The surface covered by the binder, on the JAB domain-containing protein from Bacillaceae, is built from a helix, neighboring strands and nearby loops. Structures and outcomes alike are computed: each change is judged from the modelled complex and how convincing its interface looks, and nothing is measured.

Target sequence, possibly one domain of the protein: MQRADTFIMKKEVYLEMINCCRQKLPLEGCGLISGREGFGETLWCLPDSSISQSMFYISQDTLFSVVKQIEKRNEKLTGVFHSHPTTPAYPSSYDIRNNPYSHLAYLIVSFKKSEPDVGIFKIINQKHVSPLKIKVV
Starting binder, a 93-residue minibinder: QRNFGMLALKFYYKLLSGEISPEDLRAFVDRLVAKYAGRSEEIRRALERLREAVASDSPDALEHIKDAFDAIMRNLSDADMDEVVEDLQRLLQ

In silico complex, binder last:
């Protein structure tokens, strides 16, 4: 059982998350993380509309396809992530208010500094933000 | 609309696991029709097809859900999308 204050993820998944988000710059990247036992074992980099940072669109066929693939692997959703190209690695008021997943790791990849910075949180009841520790294995 | 996508994802998980009763799904679809069918012709057509599919237990209901969510995302203002998000959150609680 994973400790409540720690998110464990594979090193390759962590690096894939960074690369997924870096390739989308200057736009936001986003995606999903799945695994067993609450772990981050598989990364799902989501394609995005390239219209603007304020108008992201992901087709429902794409979202459902990822759900089916996660189920085929006998995994569950364990985390969600997106990037902040120019702001810190902390969820915005909008992110907090609109998070439907109290039990998932909520990951923010920031490119504000030259080295990527990653913040990891639980966002509970769309209001309470608790930082998580990360263990990369 | 990143947050709508995250709610749609939660909806698909609950639908596949059987956590959404047919009665709750029908009531939800009826509310969407009542509130949003008049906002655009694309939304109206997608929601009416969805309501018919849900009412008849059609195997095509999932495709109609995807079409309705896509139509809503394409046609509603940000303010209207906030309202849809609230309706969807209520269903999923």
């Amino acid at each position: 059982m994973q400790r409540a204050d720690t998110f464990i993820m594979k090193k390759e998944v962590y690096l894939e998350m960074i690369n997924c988000c870096r390739q989308k710059l200057p736009l936001e990247g986003c995606g999903l993380i799945s695994g067993r036992e609450g772990f981050g074992e598989t990364l799902w980099c989501l394609p995005d509309s390239s219209i603007s940072q304020s108008m992201f669109y992901i087709s429902q066929d794409t979202l459902f396809s990822v759900v089916k693939q996660i189920e085929k692997r006998n995994e569950k959703l364990t985390g969600v992530f997106h990037s902040h190209p120019t702001t810190p690695a902390y969820p915005s008021s909008y992110d907090i208010r609109n998070n439907p997943y109290s039990h998932l790791a909520y990951l923010i990849v920031s490119f504000k500094k030259s080295e990527p910075d990653v913040g990891i949180f639980k966002i509970i009841n769309q209001k309470h933000v608790s930082p998580l520790k990360i263990k990369v294995v | 609309q990143r947050n709508f996508g995250m709610l749609a994802l939660k909806f698909y998980y609950k639908l596949l696991s059987g956590e959404i009763s047919p009665e709750d799904l029908r009531a939800f679809v009826d509310r969407l029709v009542a509130k949003y069918a008049g906002r655009s012709e694309e939304i109206r057509r997608a929601l009416e097809r969805l309501r018919e599919a849900v009412a008849s237990d059609s195997p095509d209901a999932l495709e109609h859900i995807k079409d309705a969510f896509d139509a809503i995302m394409r046609n509603l203002s940000d303010a209207d999308m906030d309202e849809v998000v609230e309706d969807l959150q209520r269903l999923l609680q």

On the target, the helix offers Q60, D61, F64, V67 and E71, the strands add L32, L77 and V80, and the loops supply Y57, P100 and Y101. The patch is therefore greasy at its center, with polar and acidic groups around it. The binder meets it with helix 1 (M6, L9, K10, Y12, Y13, L16), helix 4 (L62, E63, K66, F69, D70, M73) and the loop before helix 1 (R2, N3). Each variant below is compared with the incumbent, the best design so far.

Predicted affinity after R2H, Y12H and E63Y stands below that of the incumbent. In the incumbent, R2 forms salt bridges with the target's E28 and D95 and lies against H82, Y12 hydrogen-bonds to Q60 and also contacts F64, and E63 sits near the like-charged D61. The variant's complex is not predicted with confidence, so its new contacts cannot be read. Histidine, usually neutral, may pair less well than arginine with the two acids, but the three mutations are not separated. The incumbent stays.

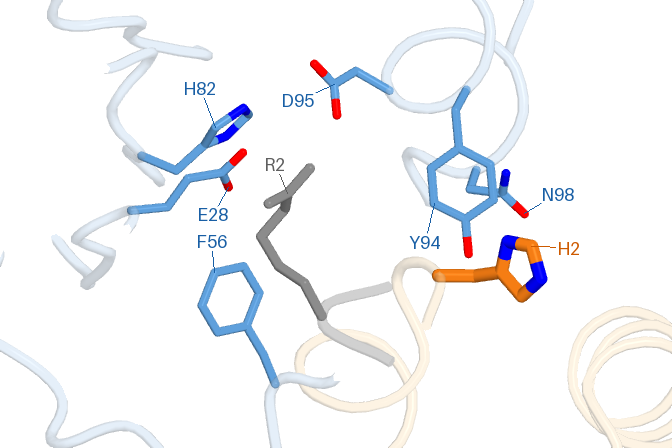
Close-up of R2H laid onto the earlier design's pose, with the old side chain gray, the new one orange and the target's E28, H82, Y94 and D95 among the residues in blue. Throughout, dashed lines are the polar contacts of just the one model drawn; the text goes by what most predictions agree on, which may be fewer bonds.

Following A8Q and Y13G, the binder–target complex shows impaired binding, by prediction. Both positions are in helix 1. A8 only grazes the target's Q60 and L63, while Y13 rests on V67, E71 and L77. The model gives no trustworthy placement for the variant. Glycine tends to loosen helices, which may contribute here, though A8Q could matter too. The incumbent is unchanged.

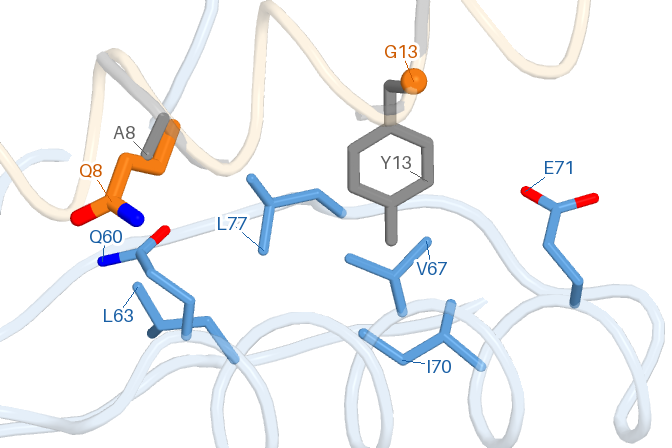
Close-up of Y13G and A8Q laid onto the earlier design's pose, with the target's Q60, L63, V67, E71 and L77.

Probably, G5S together with E63D leaves the binder binding the target more tightly, according to the model. In helix 1, G5 lightly touches the target's L63, and S5 reaches I58 as lightly. In helix 4, E63 holds its negative charge close to that of D61, whereas the shorter D63 has no lasting contact. Relief of that repulsion is a plausible reason, but G5S may share in the gain. Both mutations carry forward in the new incumbent.

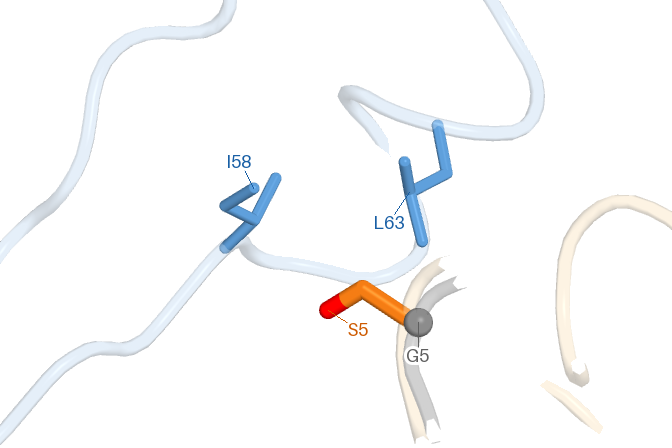
Close-up of G5S near the target's I58 and L63.

Note re Q1S, L16F and S77N: the set weakens predicted affinity for the target. At the end of helix 1, L16 packs against the target's F64, and F16 extends this to V67 and K68. Residue 1 brushes F56 before and after, and residue 77, in a loop, has no lasting contact either way. These contacts do not explain the decline, and the set does not show which mutation causes it. L16 therefore remains in the incumbent.

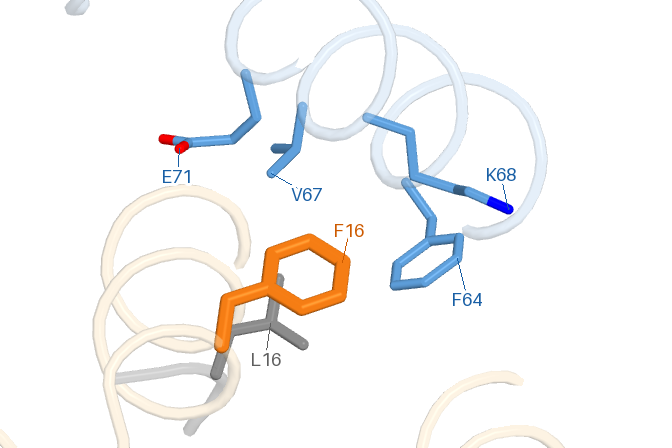
Close-up of L16F beside the target's F64, V67, K68 and E71.

If you make L16F, S17Q and L62I in this binder, predicted binding to the target goes up. F16 now covers the target's F64, V67, K68 and E71, Q17 hydrogen-bonds to K76, and I62 keeps the contact L62 had with F64. The binder also shifts: R2 trades H82 for Y94, N3 gives up Y94, the Y13 side chain hydrogen-bonds to the backbone of L77, and D63 meets F64. The broad aromatic ring at 16 may suit this greasy ground, but the gain belongs to the set. All three mutations enter the incumbent.

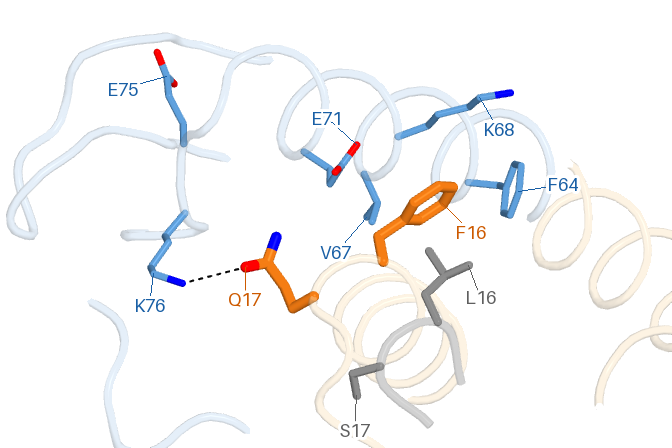
Close-up of L16F and S17Q with the target's F64, V67, K68, E71 and K76.

F4Q and D63F within the binding region of the binder strongly disfavor binding to the target in the prediction. F4 merely skims the target's Q60. D63 does more, contacting F64 and forming a salt bridge with K68. The variant has no reliably modelled interface. Phenylalanine carries no charge to pair with K68, a likely handicap, though F4Q is not excluded as a cause. The incumbent is retained.

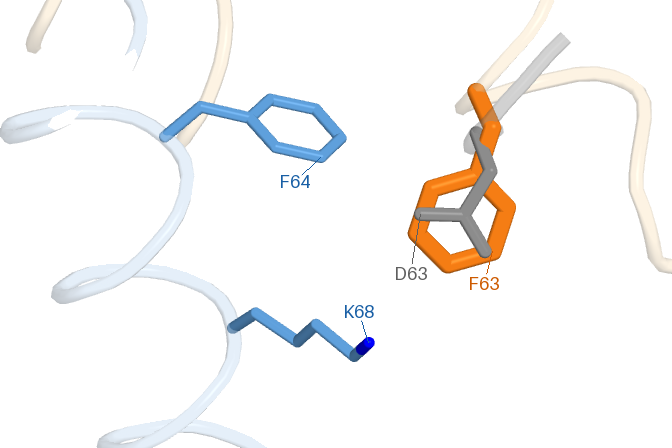
Close-up of D63F near the target's F64 and K68.

Predicted affinity after I62T and D63E stands far below that of the incumbent. Yet T62 still contacts the target's F64, and E63 keeps both its contact with F64 and its salt bridge with K68. Q1 even gains Y57, and Y12 gains a hydrogen bond to Q60. The contacts thus do not account for so large a drop. Threonine is smaller and more polar than isoleucine, which may suit F64 less well. Neither mutation is kept.

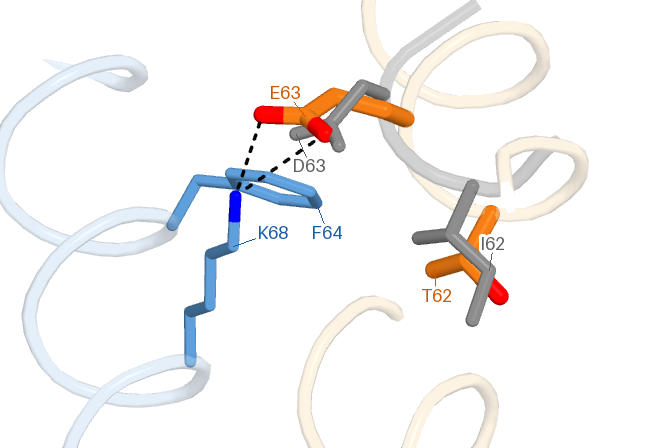
Close-up of D63E and I62T with the target's F64 and K68.

Following K10Y and F16Y, the binder–target complex shows much poorer predicted binding. K10 has a backbone hydrogen bond to the target's Y101 and leans on that residue; Y10 keeps the packing, adds L77 and loses the bond. F16 covers F64, V67, K68 and E71, but Y16 holds only V67 and E71. The pose moves, with M6 taking up a backbone hydrogen bond to Y101 and L7 replacing M6 against P100. The polar hydroxyl of tyrosine may be unwelcome beside F64. The incumbent stands.

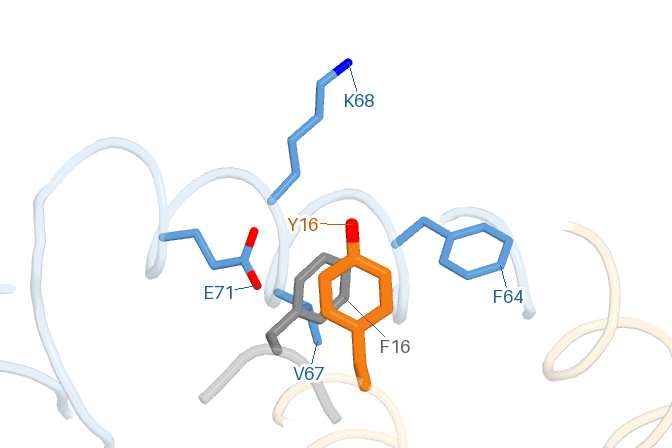
Close-up of F16Y with the target's F64, V67, K68 and E71.

Probably, M6N with F16Y leaves the binder binding the target far less tightly, as modelled. M6 lies against the target's P100 and Y101, and F16 has the four contacts already described. No dependable pose emerges for the variant. Asparagine is shorter and more polar than methionine, so it likely offers P100 and Y101 a poorer surface. F16Y is present as well, and the two effects cannot be told apart. Neither mutation carries forward.

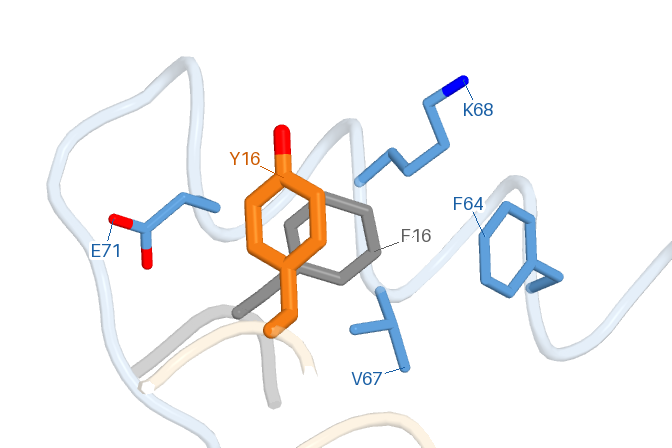
Close-up of F16Y, here paired with M6N, beside the target's F64, V67, K68 and E71.

Note re N3A and Y12V: the pair greatly weakens predicted affinity for the target. N3, in the loop, just reaches the target's N98, while Y12, in helix 1, packs against F64 and V67. The variant's arrangement is too uncertain to interpret. Valine is much smaller than tyrosine and probably covers less of F64 and V67, although N3A may also play a part. The incumbent remains as it was.

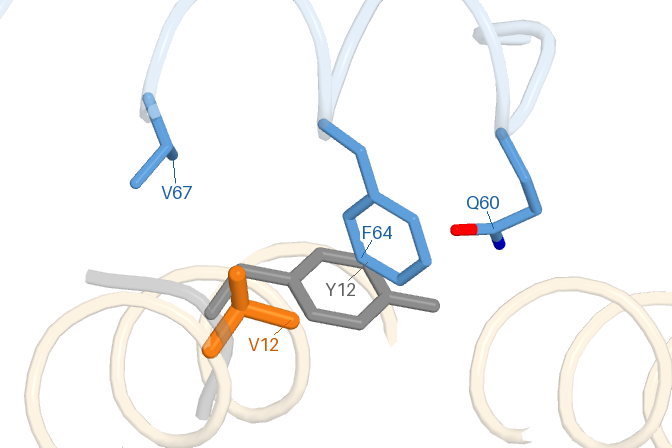
Close-up of Y12V near the target's Q60, F64 and V67.

If you make F16A, D63E and K66I in this binder, predicted binding to the target goes down sharply. Besides the F16 contacts, the incumbent has D63 paired with the target's K68, and K66 against D61 and F64 with a salt bridge to D61. The variant yields no confident complex. Alanine is probably too small to replace the phenylalanine ring, but the other two mutations also alter this side of the interface. None is adopted.

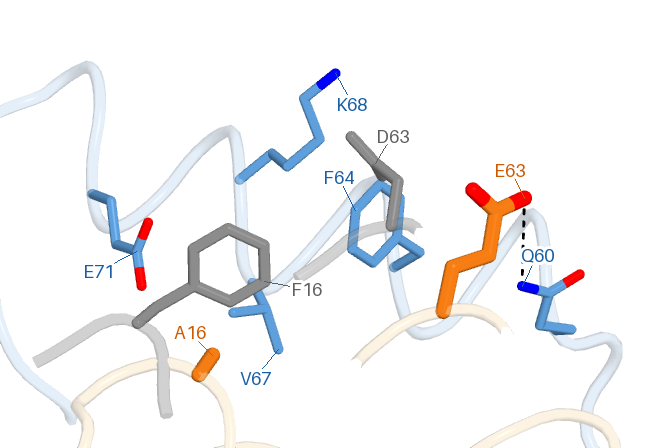
Close-up of F16A and D63E with the target's F64, V67, K68 and E71.

Y13T, K66H and R74K, in and beside the binding region of the binder, favor binding to the target in the prediction. T13 only grazes the target's V67, L77 and Y101, losing the packing and hydrogen bond of Y13. H66 contacts Q60, D61 and F64 and hydrogen-bonds to D61, in place of the K66 salt bridge. Residue 74 has no lasting contact before or after. Elsewhere M6 gains V80, and Y12 gains a hydrogen bond to Q60. Histidine, both aromatic and polar, may suit this mixed spot, but no mutation is isolated. All three join the incumbent.

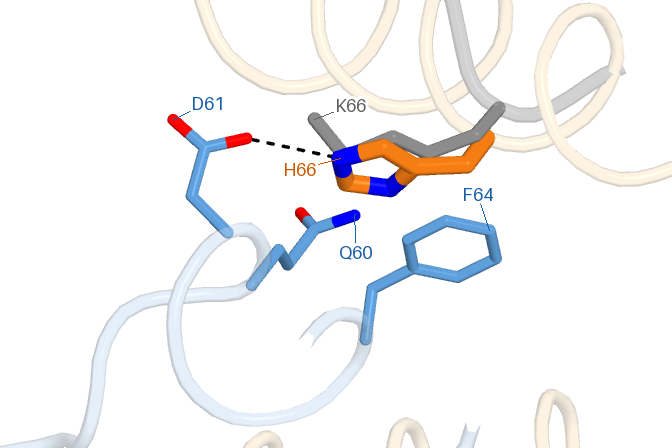
Close-up of K66H with the target's Q60, D61 and F64.

Predicted affinity after F16W, Q17N and D70L stands far below that of the incumbent. W16 keeps all four of the phenylalanine's contacts. Q17 lightly touches the target's E71 and K76, and N17 only E71. In helix 4, D70 packs on Q60 despite its like charge near D61, while L70 barely meets either. Leucine has no polar group to offer these two residues, a possible cost, though the contacts hardly explain the size of the fall. The incumbent holds.

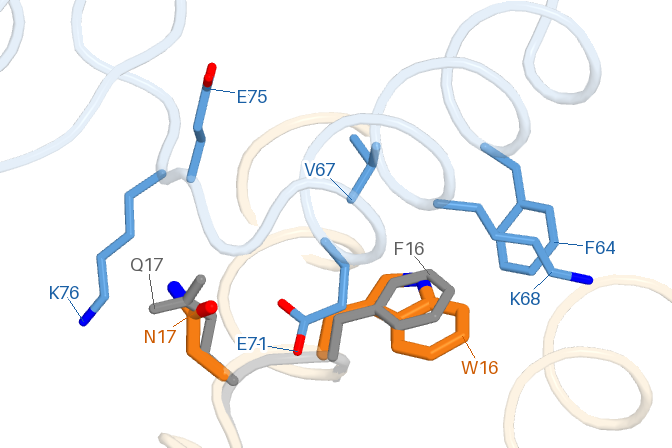
Close-up of F16W and Q17N with the target's F64, V67, K68, E71 and K76.

Following Q1E, Y12R and Q17Y, the binder–target complex shows severely impaired binding in the model. Y12 hydrogen-bonds to the target's Q60 and packs on F64 and V67; Q17 touches E71 and K76 lightly, and Q1 has no lasting contact. The new interface cannot be placed with confidence. A charged arginine is probably a poor match for greasy F64 and V67, but the other mutations may contribute. None of the three is kept.

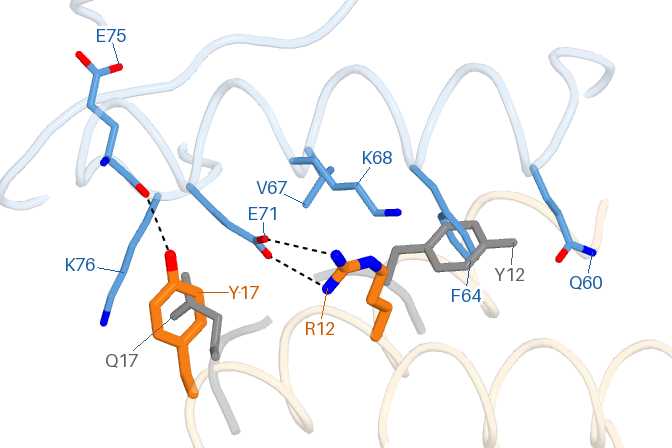
Close-up of Y12R and Q17Y with the target's Q60, F64, V67, E71 and K76.

Probably, K10D with F16W leaves the binder binding the target much less tightly, by computation. The K10 side chain hydrogen-bonds to the backbone of the target's P100 and packs on P100 and Y101. D10 keeps Y101, including the backbone hydrogen bond, but loses P100, perhaps because aspartate is shorter. W16 again matches the contacts of F16, so its share in the result is unclear. The incumbent is unaltered.

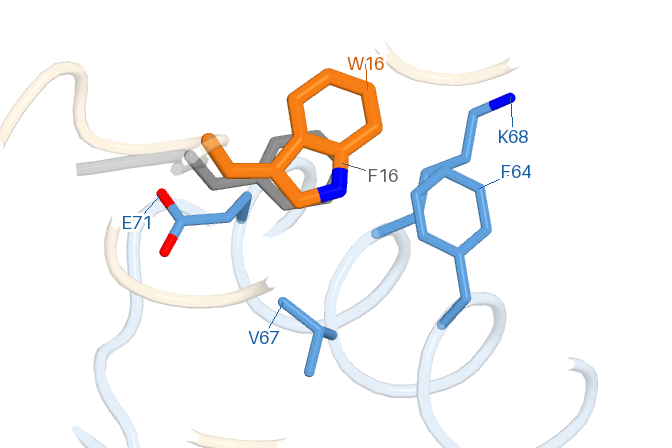
Close-up of F16W, here paired with K10D, beside the target's F64, V67, K68 and E71.

Note re V33A and Q89F: the pair improves predicted affinity for the target. Residue 33, in helix 2, touches nothing on the target before or after, and F89, in helix 5, gains only a faint contact with Q126. The larger changes lie elsewhere. N3 now packs on F56, its side chain hydrogen-bonds to the F56 backbone, and its own backbone bonds to N98, while M6 loses V80 and Y101. How the mutations lead to this is not evident from the contacts. Both pass into the incumbent.

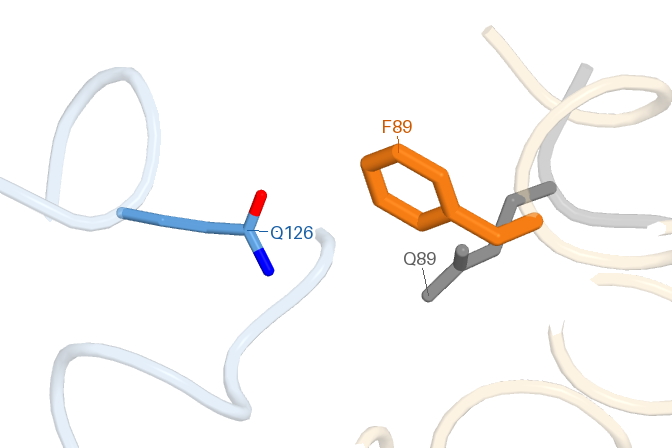
Close-up of Q89F near the target's Q126.

If you make N3Y, K10F and F16L in this binder, predicted binding to the target goes down by a wide margin. Y3 keeps the target's N98 but loses F56 and both hydrogen bonds. F10 packs on P100, Y101 and L104 without the hydrogen bonds of K10, and L16 loses F64. S5 also lets go of F56, and M73 of Q60, while Q1 gains Y57 and R2 gains F56. Phenylalanine has no polar group for the P100 backbone, one likely loss among several. The incumbent stays in place.

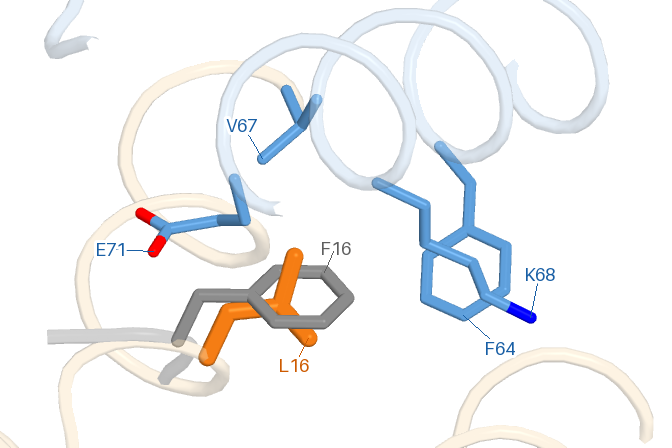
Close-up of F16L with the target's F64, V67, K68 and E71.

M6F and I62V within the binding region of the binder disfavor binding to the target, as predicted. M6 packs on the target's M55, F56 and P100; F6 gives up M55 but adds V80 and N98. V62 barely reaches F64, which I62 covers properly. L9 loses its backbone hydrogen bond to Y101, and M73 loses Q60. Valine's smaller side chain may explain the weaker hold on F64, though M6F cannot be cleared. Neither mutation is taken up.

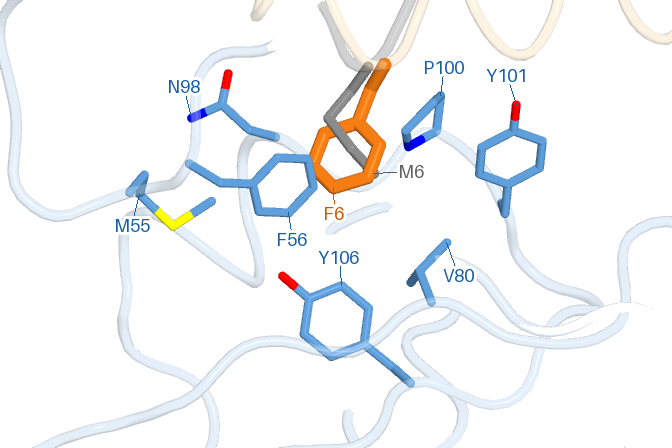
Close-up of M6F with the target's M55, F56, V80, N98 and P100.

Predicted affinity after K10V, D70N and K74R stands below that of the incumbent. V10 keeps only its packing on the target's Y101. N70 hydrogen-bonds to Q60 and D61 and removes a like charge, yet R74 lacks the salt bridge K74 makes with D61. L9 loses Y101 and M73 loses Q60, while L7 gains P100 and Q17 gains E71 and K76. Valine cannot hydrogen-bond through its side chain as lysine does with the P100 backbone, which may outweigh the gains. The incumbent is kept.

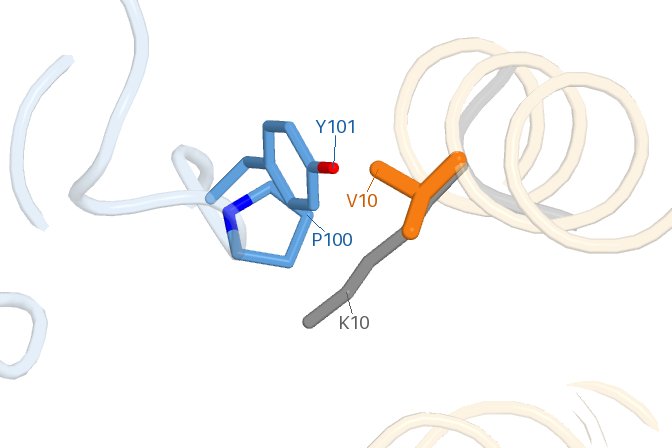
Close-up of K10V with the target's P100 and Y101.

The overall best is thus the design completed by V33A and Q89F. It carries ten mutations (G5S, Y13T, L16F, S17Q, V33A, L62I, E63D, K66H, R74K and Q89F) and is predicted to bind far better than the starting binder.

Final binder: QRNFSMLALKFYTKLFQGEISPEDLRAFVDRLAAKYAGRSEEIRRALERLREAVASDSPDAIDHIHDAFDAIMKNLSDADMDEVVEDLFRLLQ

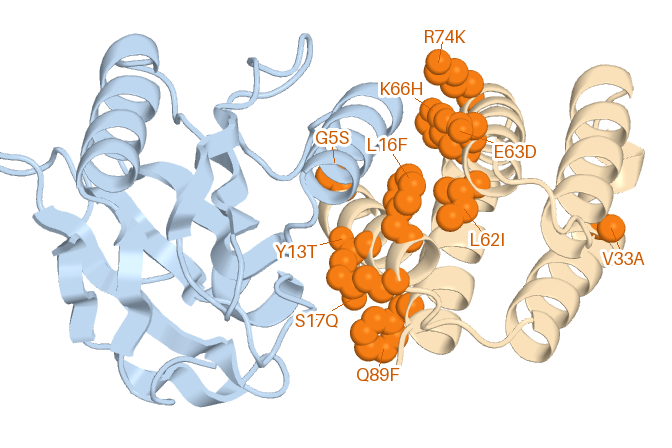
The whole final complex, with the target pale blue, the binder pale orange and the side chains that differ from the start shown as orange spheres.

For this target, the predictions favor a greasy, aromatic center on helix 1. Position 16 does best as phenylalanine over F64, V67, K68 and E71: every set replacing it with tyrosine, tryptophan, leucine or alanine falls, although L16F itself succeeds in only one of its two sets. Y12 likewise belongs over F64 and V67, and sets with histidine, valine or arginine there all lose. I62 supports F64 from helix 4, where threonine and valine fare worse.

Around that center, polar and charged groups should match their neighbors. Aspartate at 63 can pair with K68, histidine at 66 can bond to D61, and lysine at 74 can reach the same acid. K10 serves P100 and Y101 through both side chain and backbone, and none of its four replacements helps. N3 and M6 look best left alone near F56 and P100. Position 13 is more forgiving, since threonine appears in a better set and glycine in a worse one.

What to avoid, then, is polar or undersized side chains facing F64 and V67, and loss of the charges that answer K68 and D61. Added contacts alone are no guarantee. Because almost every lesson comes from mutations made together, each is a lead for single-change tests rather than a settled rule.